Q: A proline sits where a loop runs into a helix on the target, a tRNA-dihydrouridine synthase from Pseudomonadota, and a nanobody is modelled against that corner.

The target sequence is: MKIILAPMEGVADYMTRQMITATGGYDLCVTEFIRITDTVYPKSVFYRLCPELRHGSQTAGGTPVHAQLLGNHITLMAENACKAVQLGARGIDINFGCPKGISSTHTIYDNWQA

The starting nanobody, numbered sequentially rather than by an antibody scheme, is: QVQLVESGGGLVQAGGSLRLSCVVSGSISSSDNMGWYRQAPGKQRELVAAIATYDRTLYVDSVKGRFTISKDNAKKTVYLQMNSLKPEDTADYFCNLEPGYNVLDDVWGQGTQVTVSS

This is the structural model for those sequences.
């Protein structure tokens, strides 16, 4: 059974991920949505939203972090995912953004080995 | 070798306007991102505005509607038009070029100081 730290409204930034996973009780954490609309973001946007990219894509306690992309433009989603991987992402989750409050997040890249 | 030289900073009263210029020497690829960053005393450098992939402009929320980034390819110049300036906009402003290839280091200008008095 995997225990995942999911993003929470207003409580899912870098500092919160570091603090909560410091106990080592989580197998994965996922960032808040990186909203993809009409461009491929510069690296500074990715590093602000997911500083773990510069630290082996894990929290200080060693919990893996997946960058989560939100959007519906397939080409832009792929280009931003590729950019995140070039910047150090080892896991990418996608979210299509369901307005009914039910959303499905799909892992489309996972370069972690047991 | 690419070099970036900023100009246009200075002292201005709140509500005023400034236009920053960043002149690029050397070659720019269409895949390169260019932007303006700022750093206030005791703060980390933050993105202000960028011209990103597909020539899309990005702005931090605190400047949206007040600042406009633009470029002139013939003059190899990137501009930041800053209107309705506030004291919290006081910072050193830096031009940045992010190469399209992530193995290359970013290029930074020397910075130009903007001071907004109340």

How should I read the results?

A: All structures and binding effects here are model predictions, and experiments could show something different. Each design is compared with the current lead, initially the starting nanobody.

Q: The binder's T53, in CDR2, packs against target V40 and hydrogen-bonds through its backbone to T39. Does predicted binding rise after T53N?

A: No, it falls sharply. The model finds no reliable placement for the nanobody. Asparagine can offer the same backbone bond, so the likelier cause is losing threonine's branched, partly nonpolar shape beside V40.

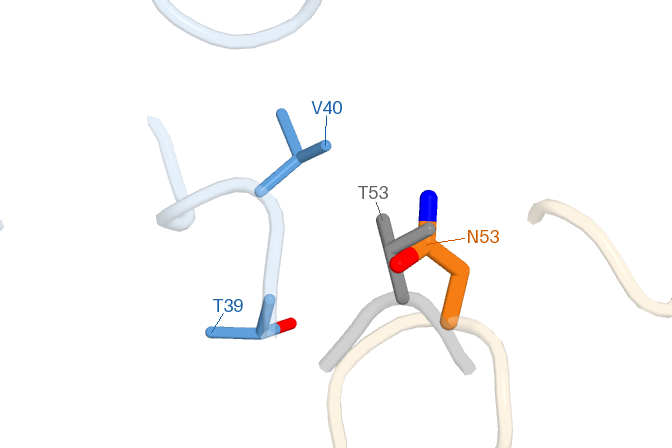
T53N is overlaid on the earlier pose near target T39 and V40, with the old side chain gray, the new one orange and target residues blue. These views use one predicted model apiece and draw its polar contacts as dashes; the description keeps to bonds found in a majority of the models.

Q: In CDR3, binder E98 lies against target P42 and K43, hydrogen-bonds to the K43 backbone and forms a salt bridge with K83. How does E98Q affect recognition?

A: Predicted recognition suffers badly, and no dependable pose emerges. Glutamine keeps roughly the same size but drops the charge, which suggests that the carboxylate matters between these target lysines.

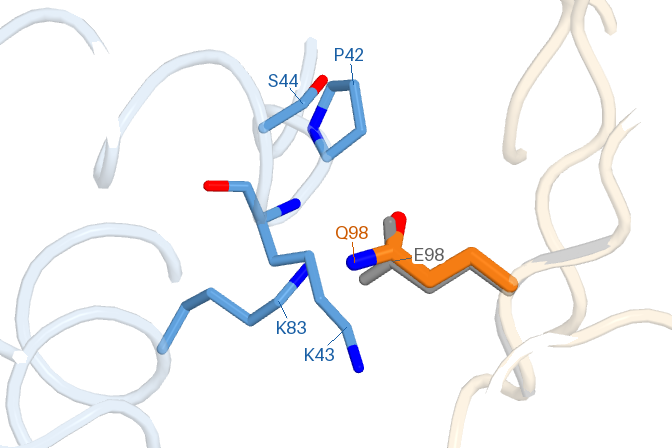
E98Q is overlaid on the earlier pose beside target P42, K43, S44 and K83.

Q: Binder Y54, in CDR2, rests on target L76 and E79 and hydrogen-bonds to E79, while N102 in CDR3 has no consistent contact. Is Y54L/N102G worse at binding than the current lead?

A: Yes, it is predicted to be much worse, with no trustworthy pose. Leucine lacks the ring and hydroxyl, and glycine may loosen CDR3, but their effects cannot be separated here.

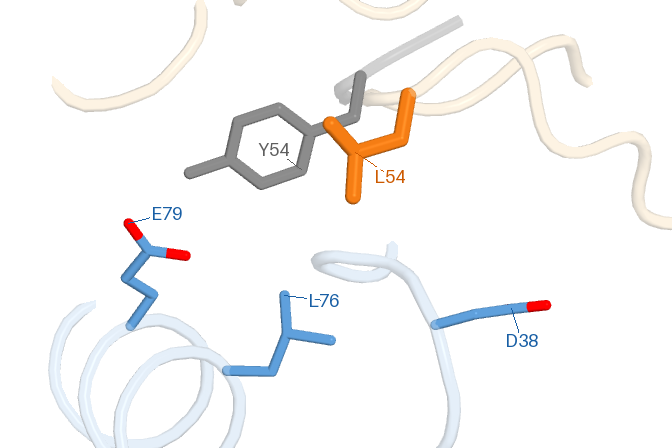
Y54L is shown with target D38, L76 and E79.

Q: E98V/N102Q replaces the binder glutamate that pairs with target K83 and lengthens the non-contacting N102. What is the expected affinity change?

A: A large decrease is expected, and the placement becomes uncertain. Valine cannot form the salt bridge, which fits the E98Q result, although N102Q may also contribute.

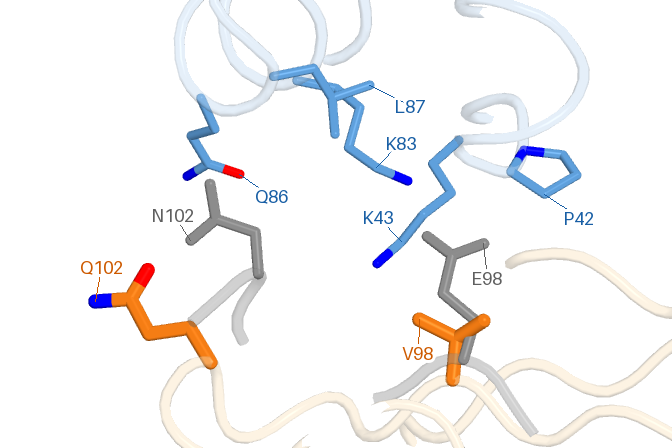
E98V/N102Q is overlaid on the earlier pose near target P42, K43, K83, Q86 and L87.

Q: Binder V103, in CDR3, makes no lasting contact with the target. Does binding rise after V103P?

A: Yes, it rises in the prediction, and this design becomes the current lead. P103 makes no lasting contact either, so contacts do not explain the gain. Proline restricts the backbone and may hold the loop in a useful shape.

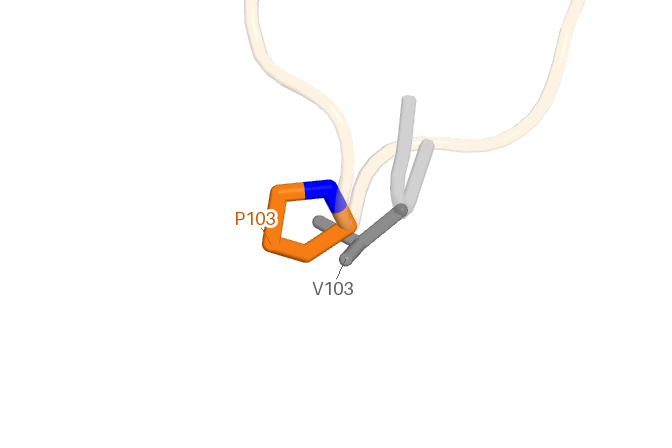
V103P is shown with no target residue close enough to draw.

Q: Binder A52, in CDR2, sits against target T39. What does A52Y do to recognition?

A: Modelled recognition suffers greatly, and the nanobody has no convincing pose. A tyrosine ring probably needs more room than this spot against the target loop allows.

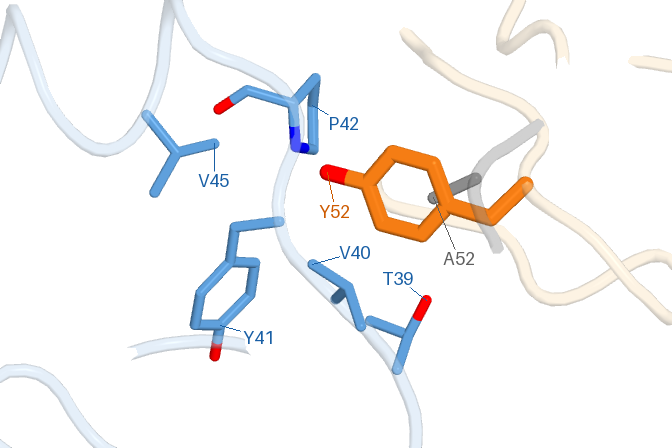
A52Y is overlaid on the earlier pose beside target T39, V40, Y41, P42 and V45.

Q: Y54F removes just the hydroxyl from the binder tyrosine that contacts target L76 and E79. Is it worse than the current lead?

A: Yes, predicted binding is far worse, with no reliable pose. Since the ring remains, the result points to the hydroxyl and its hydrogen bond to E79.

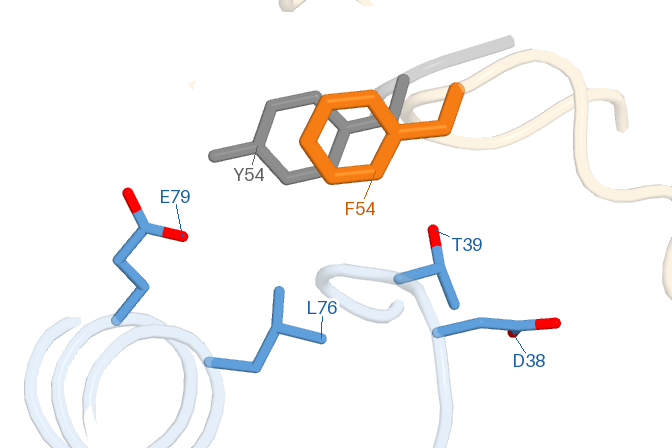
Y54F is shown with target D38, T39, L76 and E79.

Q: Binder A50, in CDR2, only grazes target P42. What affinity change is expected for A50V?

A: A large predicted decrease, and the model cannot settle on a pose. Valine branches right next to the backbone, which may crowd P42 or neighboring binder residues.

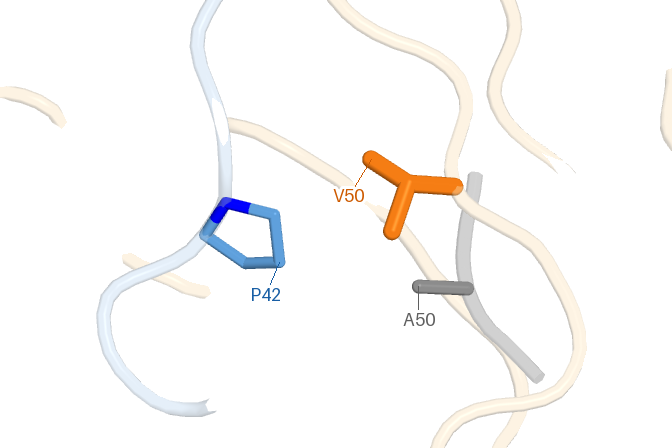
A50V is shown beside target P42.

Q: In the current lead, binder N102 lies against target Q86. Does binding rise after N102Y?

A: No, predicted binding stays about flat, so the mutation is not kept. Tyrosine also lies against Q86. The position seems to have room for a ring but little to gain from one.

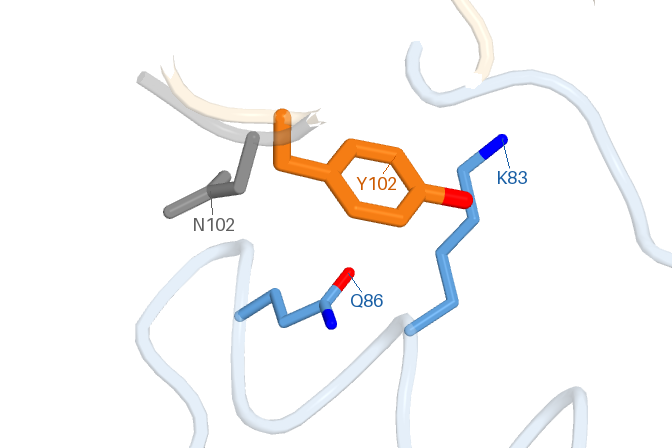
N102Y is shown with target K83 and Q86.

Q: How does E98Y, replacing the binder glutamate beside target P42, K43 and K83, affect recognition?

A: Recognition suffers severely in the model, which finds no credible pose. Tyrosine adds bulk and, like glutamine and valine, has no negative charge to offer K83. That shared lack is the simplest explanation.

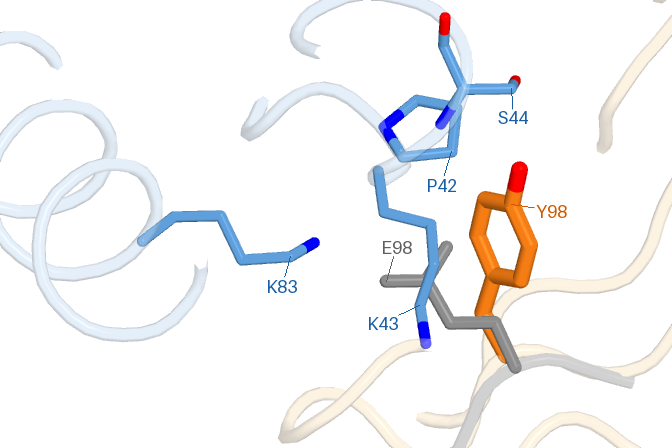
E98Y is overlaid on the earlier pose near target P42, K43, S44 and K83.

Q: Y54K puts a positive charge where the binder's tyrosine touches target L76 and hydrogen-bonds to E79. Is it worse than the current lead?

A: Yes, the prediction is much worse, without a dependable pose. Lysine could in principle pair with E79, but its flexible chain is probably a poor substitute for a rigid ring that positions a hydroxyl.

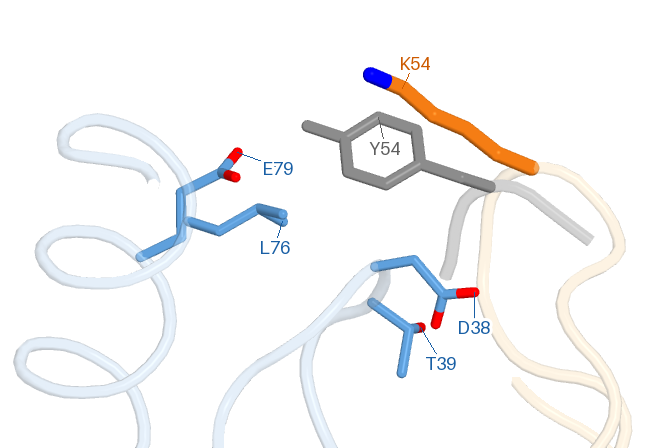
Y54K is overlaid on the earlier pose with target D38, T39, L76 and E79.

Q: What affinity change is expected when Y54R replaces that same tyrosine against target L76 and E79?

A: A large decrease is expected, although a pose is retained. R54 touches target L76 but loses E79. Binder T53 gives up packing on V40 while gaining hydrogen bonds to T39 and the V40 backbone. Binder Y101 gains a backbone bond to Q86, and D106 stops packing on K43. Taken together, the substitutions suggest that position 54 needs ring and hydroxyl combined.

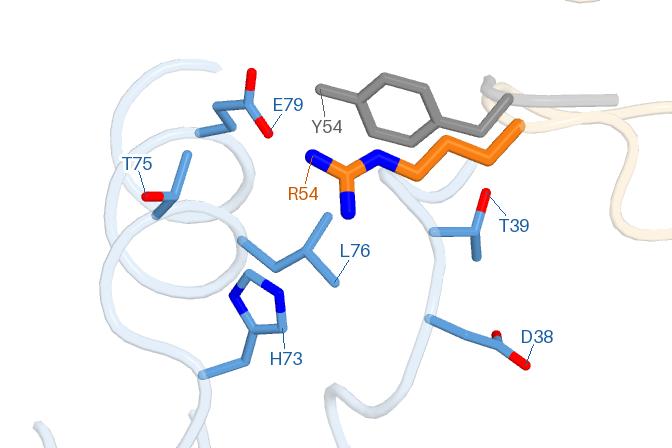
Y54R is shown with target D38, T39, H73, T75, L76 and E79.

Q: Binder G100, in CDR3, has no persistent target contact. Does binding rise after G100S?

A: Yes, predicted binding rises, and G100S joins V103P in the current lead. Serine only brushes target Q86, but its neighbors engage. The binder's Y101 backbone hydrogen-bonds to Q86, while P103 packs on K83 and makes a backbone hydrogen bond with K43. Replacing flexible glycine may settle CDR3 against the target helices.

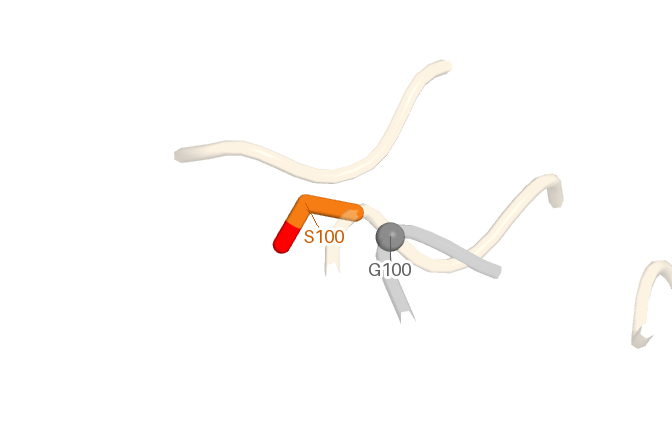
G100S is shown with no target residue near enough to draw.

Q: In CDR3, the backbone of binder Y101 bonds to target Q86, and D106 packs and forms a salt bridge with K43. How does Y101R/D106Y affect recognition?

A: Predicted recognition suffers heavily, and no reliable pose remains. Removing an acid and adding a base plausibly suits this lysine-bearing surface poorly, but neither mutation can be blamed individually.

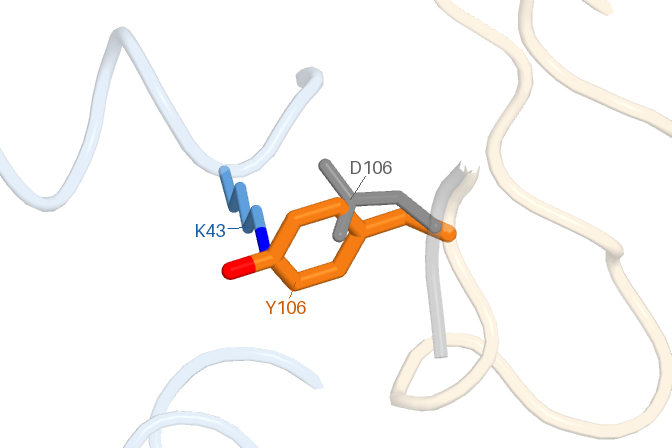
D106Y is overlaid on the earlier pose beside target K43.

Q: A50N enlarges the binder alanine that just reaches target P42. Is it worse than the current lead?

A: No, they are comparable in predicted binding, and the lead stays. Binder N50 and framework L47 now pack on P42, while R56 gains packing on L76 and a salt bridge with E79. However, binder A52 and T53 lose their contacts with T39 and V40, so the changes may cancel. Asparagine branches farther out than valine, perhaps explaining why it fits.

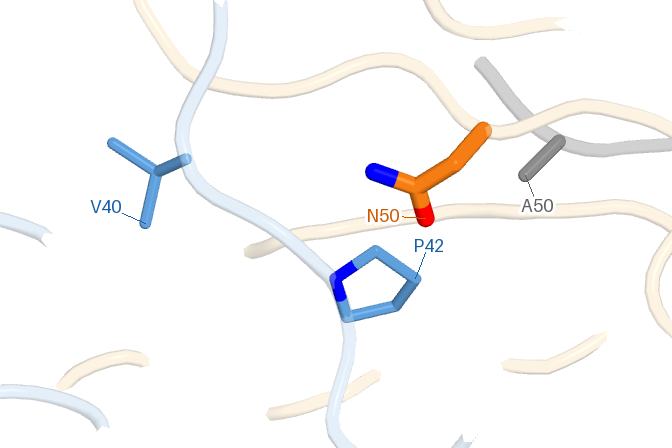
A50N is shown with target V40 and P42.

Q: Binder N33, in CDR1, hydrogen-bonds to the backbone of target V40, and A50 still only skims P42. What affinity change is expected for N33Q/A50N?

A: An increase is predicted, making this the current lead. Q33 keeps the V40 bond and also hydrogen-bonds to target K83. N50 packs on P42, and binder R56 again engages L76 and E79 as A52 and T53 lose their contacts. The binder's S100 backbone also bonds to Q86. Because A50N alone is neutral, the gain probably comes from glutamine's longer reach, though it may depend on having N50 alongside.

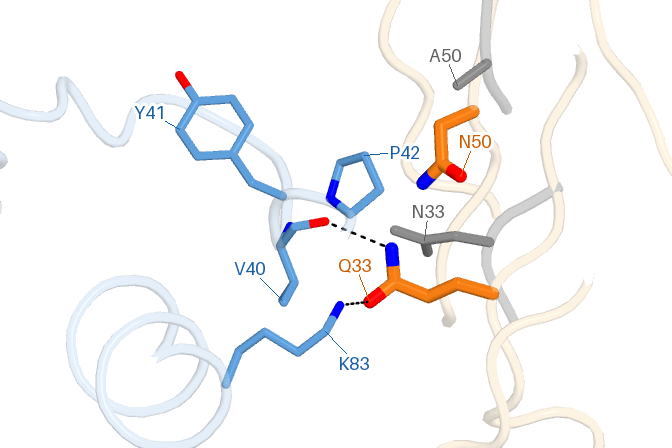
N33Q/A50N is shown with target V40, Y41, P42 and K83.

Q: Which design is best overall?

A: The one carrying N33Q/A50N/G100S/V103P. It is predicted to bind far better than the starting nanobody, with moderate confidence in the modelled interface.

Its sequence is: QVQLVESGGGLVQAGGSLRLSCVVSGSISSSDQMGWYRQAPGKQRELVANIATYDRTLYVDSVKGRFTISKDNAKKTVYLQMNSLKPEDTADYFCNLEPSYNPLDDVWGQGTQVTVSS

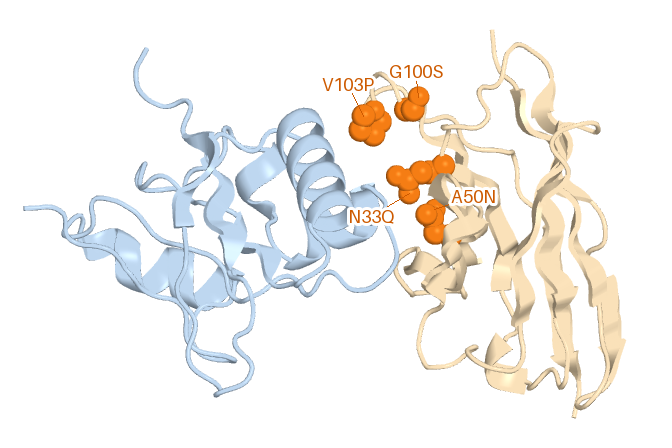
The final complex shows the target in pale blue, the binder in pale orange and the side chains that differ from the start as orange spheres.

Q: What does this target want from a binder?

A: The predictions favor acids facing its lysines, with binder E98 pairing with target K83 and D106 with K43. The evidence is strongest for E98. Glutamine at binder position 33 links the target's V40 backbone to K83.

Target P42 is covered by binder L47, N50, L58 and E98, while framework Y37 hydrogen-bonds to S44 and R56 pairs with E79. In CDR3, the predictions favor serine at 100 and proline at 103, probably for loop shape. The S100 and Y101 backbones bond to target Q86, and P103 rests on K83, Q86 and L87.

They also favor keeping binder T53 and Y54, although neither holds a steady contact in the final model and both are varied only in earlier leads. The changes to avoid are removing the charge at binder position 98, replacing Y54 even with phenylalanine, and placing asparagine at 53, a large ring at 52 or valine at 50.